Student: The target is an O-methyltransferase from Mycobacterium avium complex: MAEAYGQPGATRKPKQVRAASWQGDLYAYLVGWHDPGVVVEFGSAFGVSGMYLSSALRRGRMYSFEINPAWADIAERNISSVTDRYTLTRGAFEDHVDDIPAPIDVALVDGIHTHDFVTRQWQILKPRMAPGGWVLFDDIDFNPGMRQAWLEICAAPGLVGAVEVSKRLGLIELAS

The starting minibinder is: MKILKVDINEDAEDDEEYDEEIEKVRKKLEKMLKKPEVSEEELEEVMKEIRKLAKKRVVGIQVLVILAFRVFLKIINK

Here is the predicted structure of the unmutated complex.
Amino acid sequence: MAEAYGQPGATRKPKQVRAASWQGDLYAYLVGWHDPGVVVEFGSAFGVSGMYLSSALRRGRMYSFEINPAWADIAERNISSVTDRYTLTRGAFEDHVDDIPAPIDVALVDGIHTHDFVTRQWQILKPRMAPGGWVLFDDIDFNPGMRQAWLEICAAPGLVGAVEVSKRLGLIELAS
Amino acid sequence: MKILKVDINEDAEDDEEYDEEIEKVRKKLEKMLKKPEVSEEELEEVMKEIRKLAKKRVVGIQVLVILAFRVFLKIINK
């Protein structure tokens, strides 16, 4: 989830800022290294993860989705501060999948924390992913349902490998 | 399927004295990616170094995680 950086009047310690941003830094490094043409983010929320994902784009574009109009407005302001290489759709990913150029090279799954919701999004996303594509799953141990969904995804055919960071972030590479 | 695992200590102090150690591990991983074959034992030794650093440091561990994952994929997909 996005964290509030630079809050007015707050006393921030370097450790608090670093801890809040380690996922973001990983996203930026991954995109910079991968050099993807198509990046998808399911929930923009306030656009914090989207800023990191899109900040390292060189020739690709991020497609982000947010159904909450007030949040989408904030996300648009935040992401625009670092890049023009994005399209924010005010709506659910599930309703706009055909608007995304295929195949998708990198995706971030970060939505409602239930087994059924994550599994549904994954089933829609998987056939649209590029061979060898990378998928990031946030909050893979948020509750038992999220943990179960992550483990089921890792056990299914079609993956070449997975990494888990701090029981918070999961990353998979899809088979070619 | 095997899942590569790393725990980052979010409360760690980011001291500059670890910058050189991180760079050494980064270069080891980059060399491993270029080799025709890499053993599980080679990766596991580097993973021990990464896990030690992850207890002491947050900044810079992200790149090591991504590189280690690439080496891991190379081993399991040969």

Tutor: The structures and binding effects here are all computed, and none has been tested experimentally.

Student: The first variant swaps E to Q at position 10 and L to M at position 73. The binder's E10 hydrogen-bonds to and packs on target W22, while helical L73 rests on target V160, G161 and E173. Is it worth pursuing?

Tutor: No, it is predicted to bind worse. M73 keeps the same neighbours, but Q10 loses the hydrogen bond. That may contribute, though the swaps aren't separated. The starting design remains the current lead.

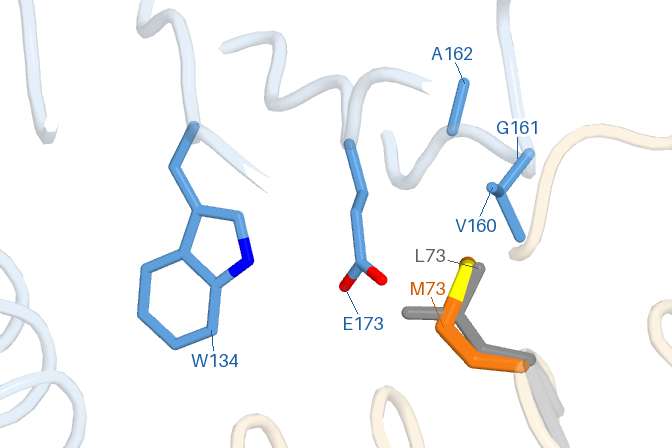
L to M at position 73 near target V160, G161 and E173, with the old side chain gray, the new orange and target residues blue. Each close-up shows one of several predicted models, with close polar atoms joined by dashes; the text counts only contacts that most of the models share.

Student: Next come L to P at position 4 and N to M at position 77. Binder L4, in a strand, pairs its backbone with target A162 and E164; N77 touches target V160. Enhancing, neutral or detrimental?

Tutor: Strongly detrimental in the prediction, with no reliable bound arrangement. Proline lacks the backbone NH used in strand pairing, which makes it a plausible cause.

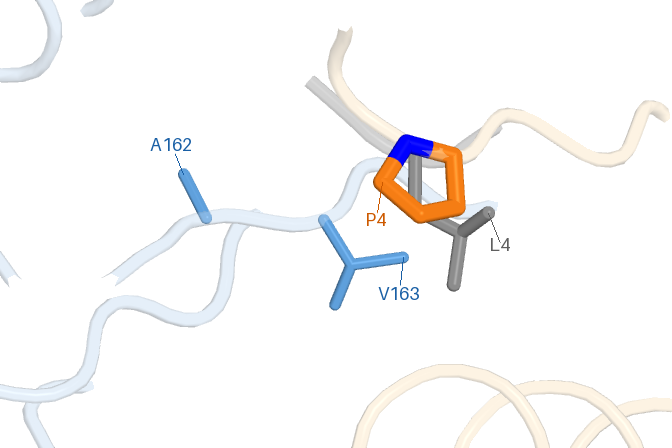
L to P at position 4 beside target A162 and V163.

Student: Take L to R at position 4, where leucine also packs on target V163, with D to S at position 14, a loop site without steady contact. Is the binder improved?

Tutor: It appears not; predicted binding worsens greatly, and the model finds no convincing complex. Arginine can pair its backbone, so the hydrophobic side chain may matter too.

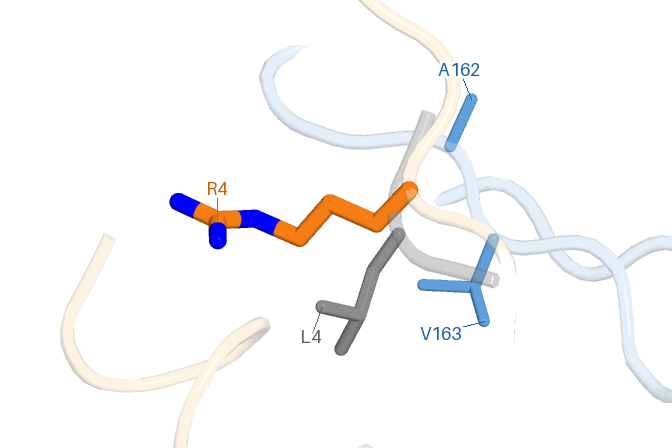
L to R at position 4 beside target A162 and V163.

Student: Consider D to E at position 7, E to R at position 13, D to S at position 14 and F to D at position 72. Binder D7 grazes target S166, F72 grazes target A162, and the others make no lasting contact. How does recognition change?

Tutor: Modelled recognition worsens sharply, leaving the binder's placement uncertain. Replacing an aromatic ring with a charge might unsettle its helix, but four swaps obscure the cause.

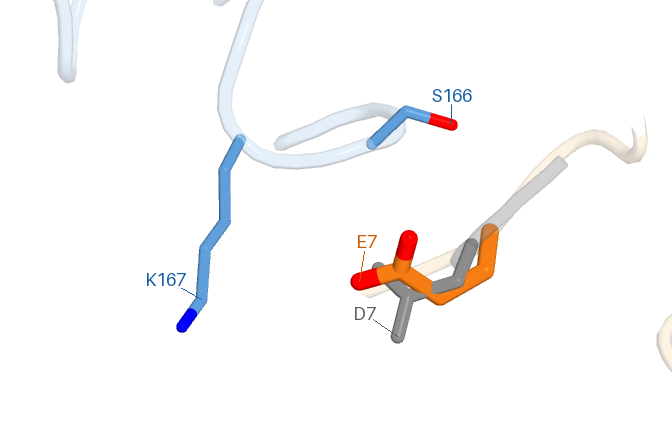
D to E at position 7 near target S166 and K167.

Student: This variant has M to L at position 1, V to A at position 58, I to A at position 66 and F to Y at position 69. On the target, M1 touches C154, L159 and G161; V58 brushes W22; I66 meets L26, Y29 and W134; and F69 sits among W134, G161 to V163 and L171 to E173. Is binding tightened or loosened?

Tutor: Loosened, by the look of the prediction. Binder Y69 hydrogen-bonds to target E173 but loses W134 and I172, A66 loses L26 and W134, and L1 loses C154. Poorer hydrophobic packing probably outweighs the new bond.

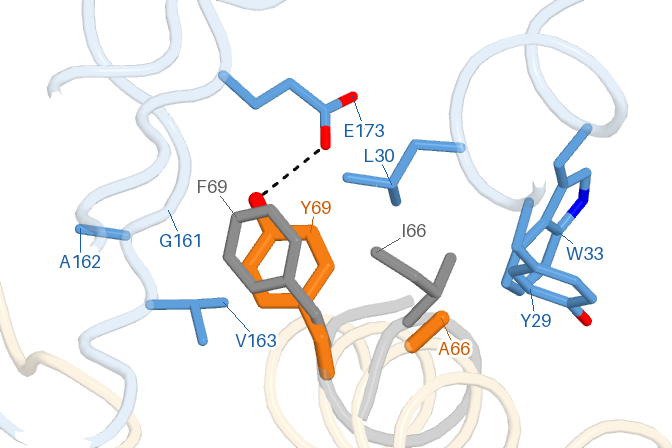
F to Y at position 69 and I to A at position 66 near target Y29, W33, V163 and E173.

Student: Tell me whether K to E at position 2 and A to Q at position 12 affect binding. Both are in binder loops, with K2 just reaching target A162 and A12 touching nothing consistently.

Tutor: They seem to: predicted binding weakens drastically, with no dependable docking. Those sparse contacts don't explain why.

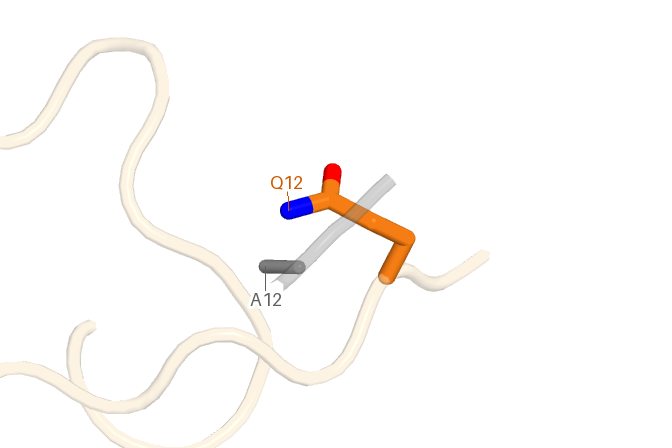
A to Q at position 12, with no target residue close enough to draw.

Student: Is A to L at position 12 with I to R at position 66 worth pursuing? Binder A12 has no steady partner, while I66 lies against target L26, Y29 and W134.

Tutor: No, it is expected to bind far worse, and no trustworthy complex emerges. A charge probably suits that hydrophobic patch poorly, although the other swap could contribute.

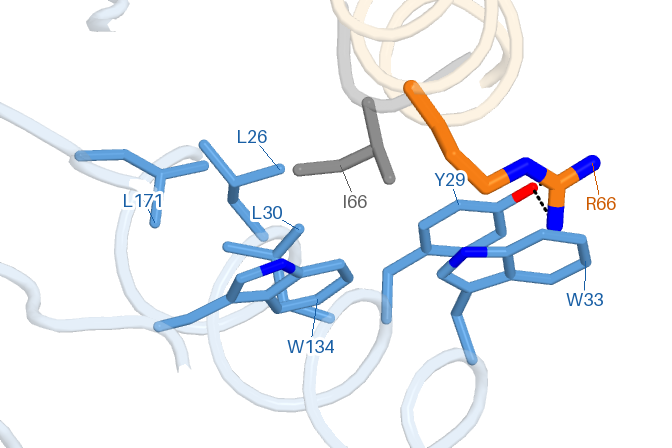
I to R at position 66 among target L26, Y29, L30, W33, W134 and L171.

Student: Classify K to E at position 5 with R to L at position 70. Binder K5 packs on target E164 near the like-charged R147, and R70 lies on target W33 and W134.

Tutor: Detrimental, as modelled. L70 keeps both tryptophans, but E5 now puts a negative charge beside target E164, perhaps trading one repulsion for another. Binder Q62 also loses its hydrogen bond to the target's W22 backbone.

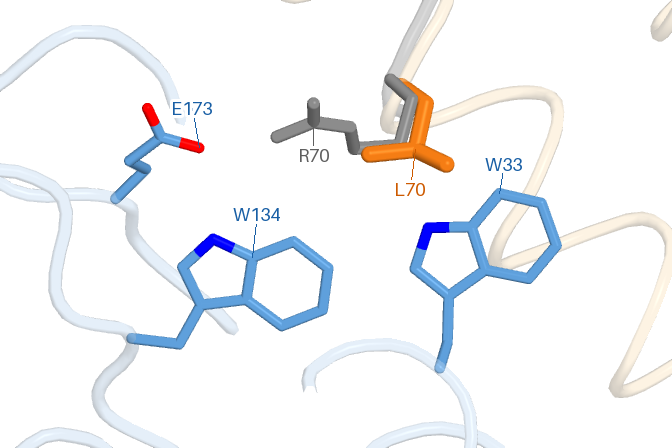
R to L at position 70 near target W33, W134 and E173.

Student: Is the binder improved by A to D at position 12 and I to F at position 76? Its A12 lacks regular contact, and I76 skims target V160 and G161.

Tutor: It appears not; computed binding worsens greatly. D12 only grazes target R18, and F76 finds no steady partner. Binder I66 loses target W134 and F69 loses I172, suggesting a shifted helix. The starting design is still the current lead.

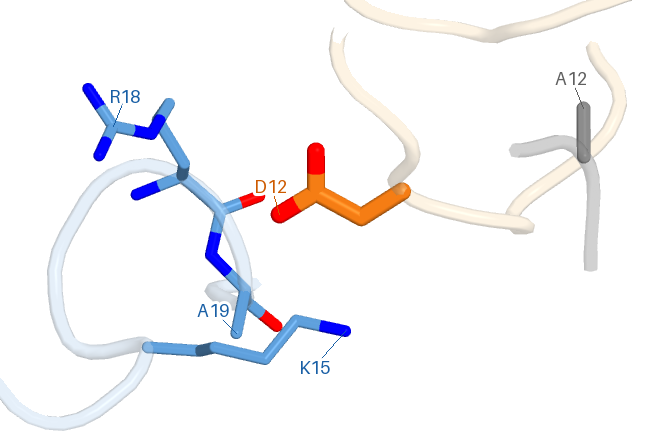
A to D at position 12 near target K15, R18 and A19, with the old binder laid onto the new pose.

Student: How do V to I at position 6 and R to K at position 70 alter recognition? Binder V6 pairs its backbone with target E164 and S166, and R70 packs on target W33 and W134.

Tutor: Predicted recognition improves, making this the current lead. I6 preserves the pairing and adds packing on target V165. K70 keeps both tryptophans and forms a salt bridge with target E173. Either gain could be responsible.

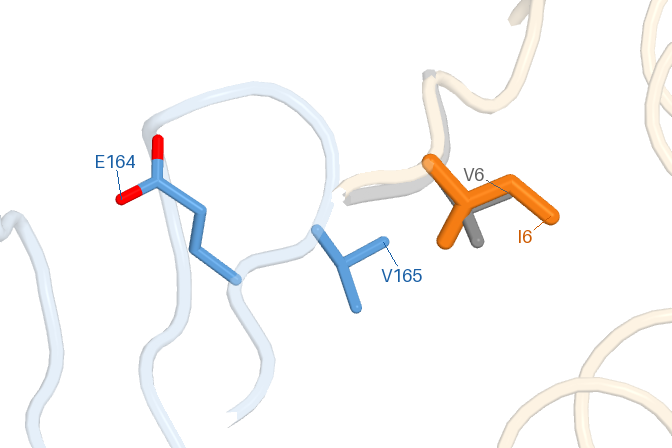
V to I at position 6 beside target E164 and V165.

Student: Now L to F at position 43 and Q to E at position 62. Binder L43 makes no stable target contact; Q62 hydrogen-bonds to the target's W22 backbone and packs on D25 and L26. Tightened or loosened?

Tutor: Tightened, according to the model, so both swaps join the current lead. The contacts don't readily explain it: F43 stays off the target, and E62 loses the hydrogen bond while sitting near negative D25. Binder V65 does gain packing on target L26.

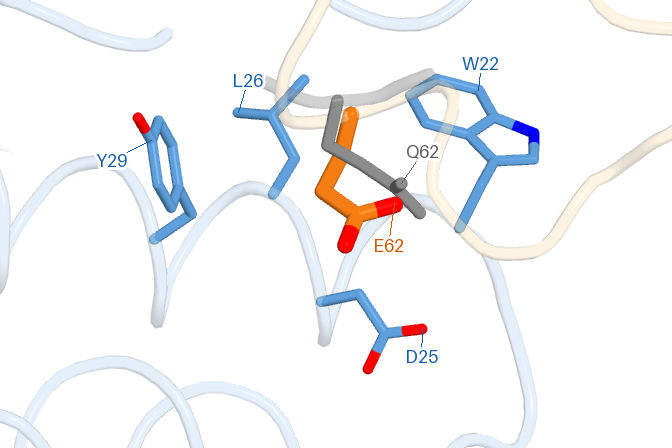
Q to E at position 62 near target W22, D25, L26 and Y29.

Student: Tell me whether binding responds to K to V at position 2, I to F at position 8, I to L at position 66 and F to Y at position 69. On the target, K2 brushes A162, I8 packs on W22 and V165, I66 meets L26, Y29, L30 and W134, and F69 covers G161 to V163 and L171 to E173.

Tutor: It seems to: predicted binding weakens greatly. V2 and F8 keep their partners, while L66 trades target L26 for W33. Y69 again bonds to target E173 and loses I172, and binder L73 again loses G161 and E173. The hydroxyl may displace neighbouring packing, but tyrosine is never tried alone.

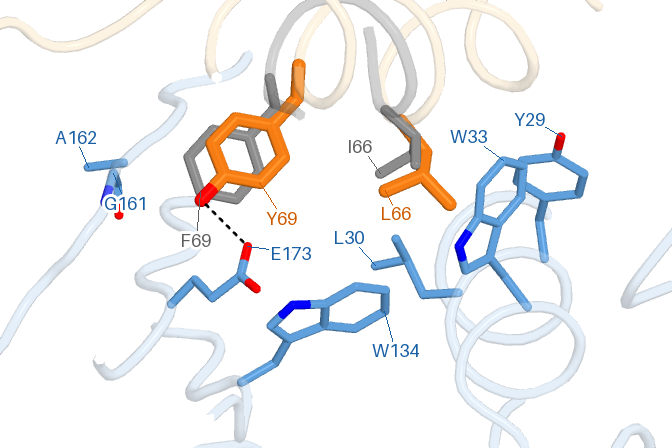
F to Y at position 69 and I to L at position 66 near target Y29, L30, W33, W134 and E173.

Student: Is I to L at position 6 with F to I at position 72 worth pursuing? Binder I6 pairs with target E164 and S166, and F72 hardly reaches target A162.

Tutor: No, it is predicted to bind far worse, without a credible bound structure. Valine and isoleucine are beta-branched and favor strands more than leucine does. Alternatively, F72 may support the binder's fold.

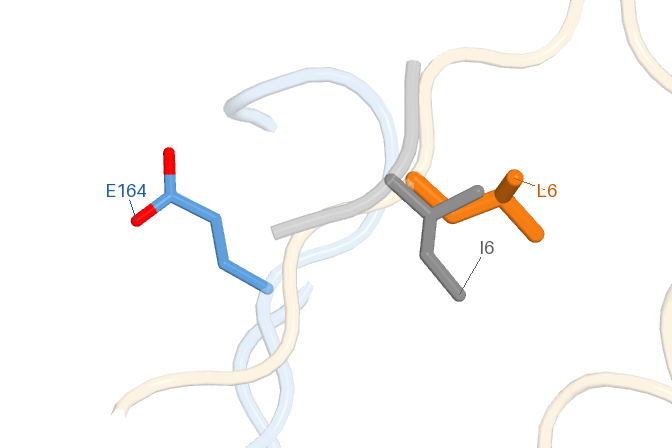
I to L at position 6 beside target E164.

Student: How would you classify D to E at position 7 with F to W at position 69? Binder D7 skims target S166 and K167, while F69 spans target G161 to V163 and L171 to E173.

Tutor: Strongly detrimental, by prediction. E7 packs on target S166. W69 reaches target W134 but loses G161 and A162, and binder I66 loses W134. The larger ring may fit poorly, though E7 appears in another much weaker variant too.

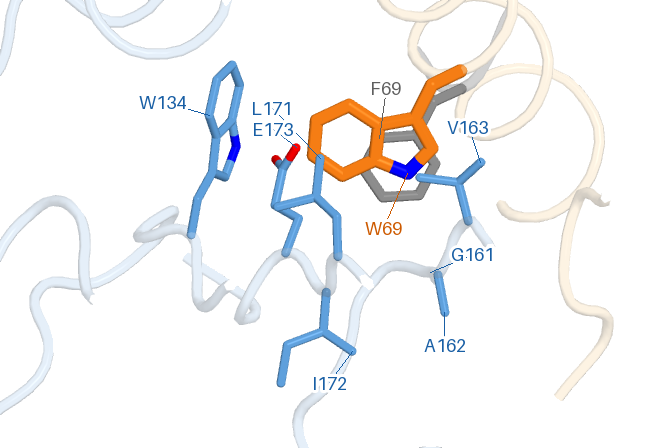
F to W at position 69 among target W134, G161 to V163 and L171 to E173.

Student: Is the binder improved by K to R at position 2, N to G at position 9, D to S at position 15 and L to Q at position 73? Its K2 grazes target A162, N9 and D15 have no steady partners, and L73 packs on target V160, G161 and E173.

Tutor: It appears so in the prediction, and this becomes the current lead. Q73 keeps V160 and G161 and hydrogen-bonds to E173, so an amide plausibly suits this partly polar spot. R2, G9 and S15 barely engage the target, while binder M1 gains target V160 and A162, and I3 gains W150. No single swap can take the credit.

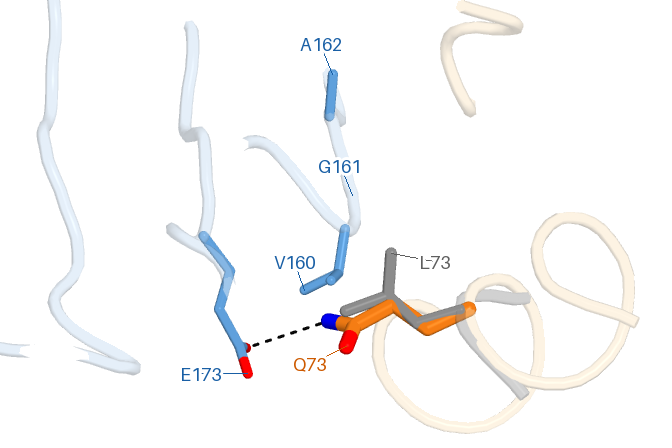
L to Q at position 73 near target V160, G161, A162 and E173.

Student: Which design is best overall?

Tutor: That last variant, predicted to bind far better than the start: MRILKIDIGEDAEDSEEYDEEIEKVRKKLEKMLKKPEVSEEEFEEVMKEIRKLAKKRVVGIEVLVILAFKVFQKIINK

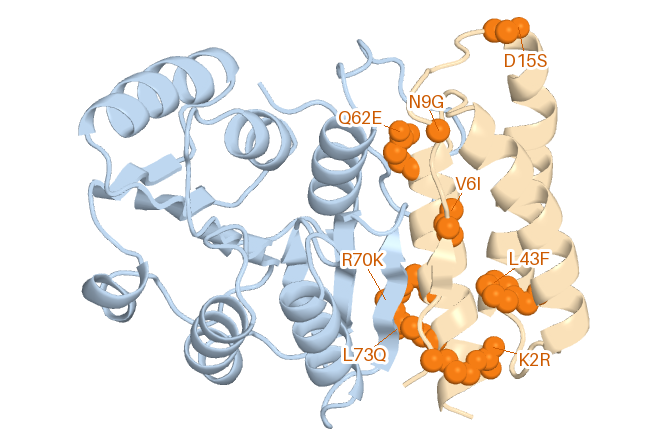
The final complex, with the target pale blue, the binder pale orange and side chains that differ from the start as orange spheres.

Student: What does this target want from a binder?

Tutor: The predictions favor a strand paired with target A162, E164 and S166, with leucine at binder position 4 and a beta-branched residue at 6. Binder M1, I3 and I8 add hydrophobic packing alongside.

On the binder's helix, they favor isoleucine at 66 against target Y29, L30 and W33, and phenylalanine at 69 against V163 and L171. Lysine at 70 and glutamine at 73 suit target E173. In the final model, binder D14 and E62 also form salt bridges with target R18, while R57 bonds to the target's backbone from R18 to S21 and pairs with D25.

The predictions argue against proline in the strand, charges at 4 or 66, and larger rings at 69. Variants altering A12 or F72 also fare poorly despite scant contact. Since every variant combines swaps, each of these preferences remains an inference.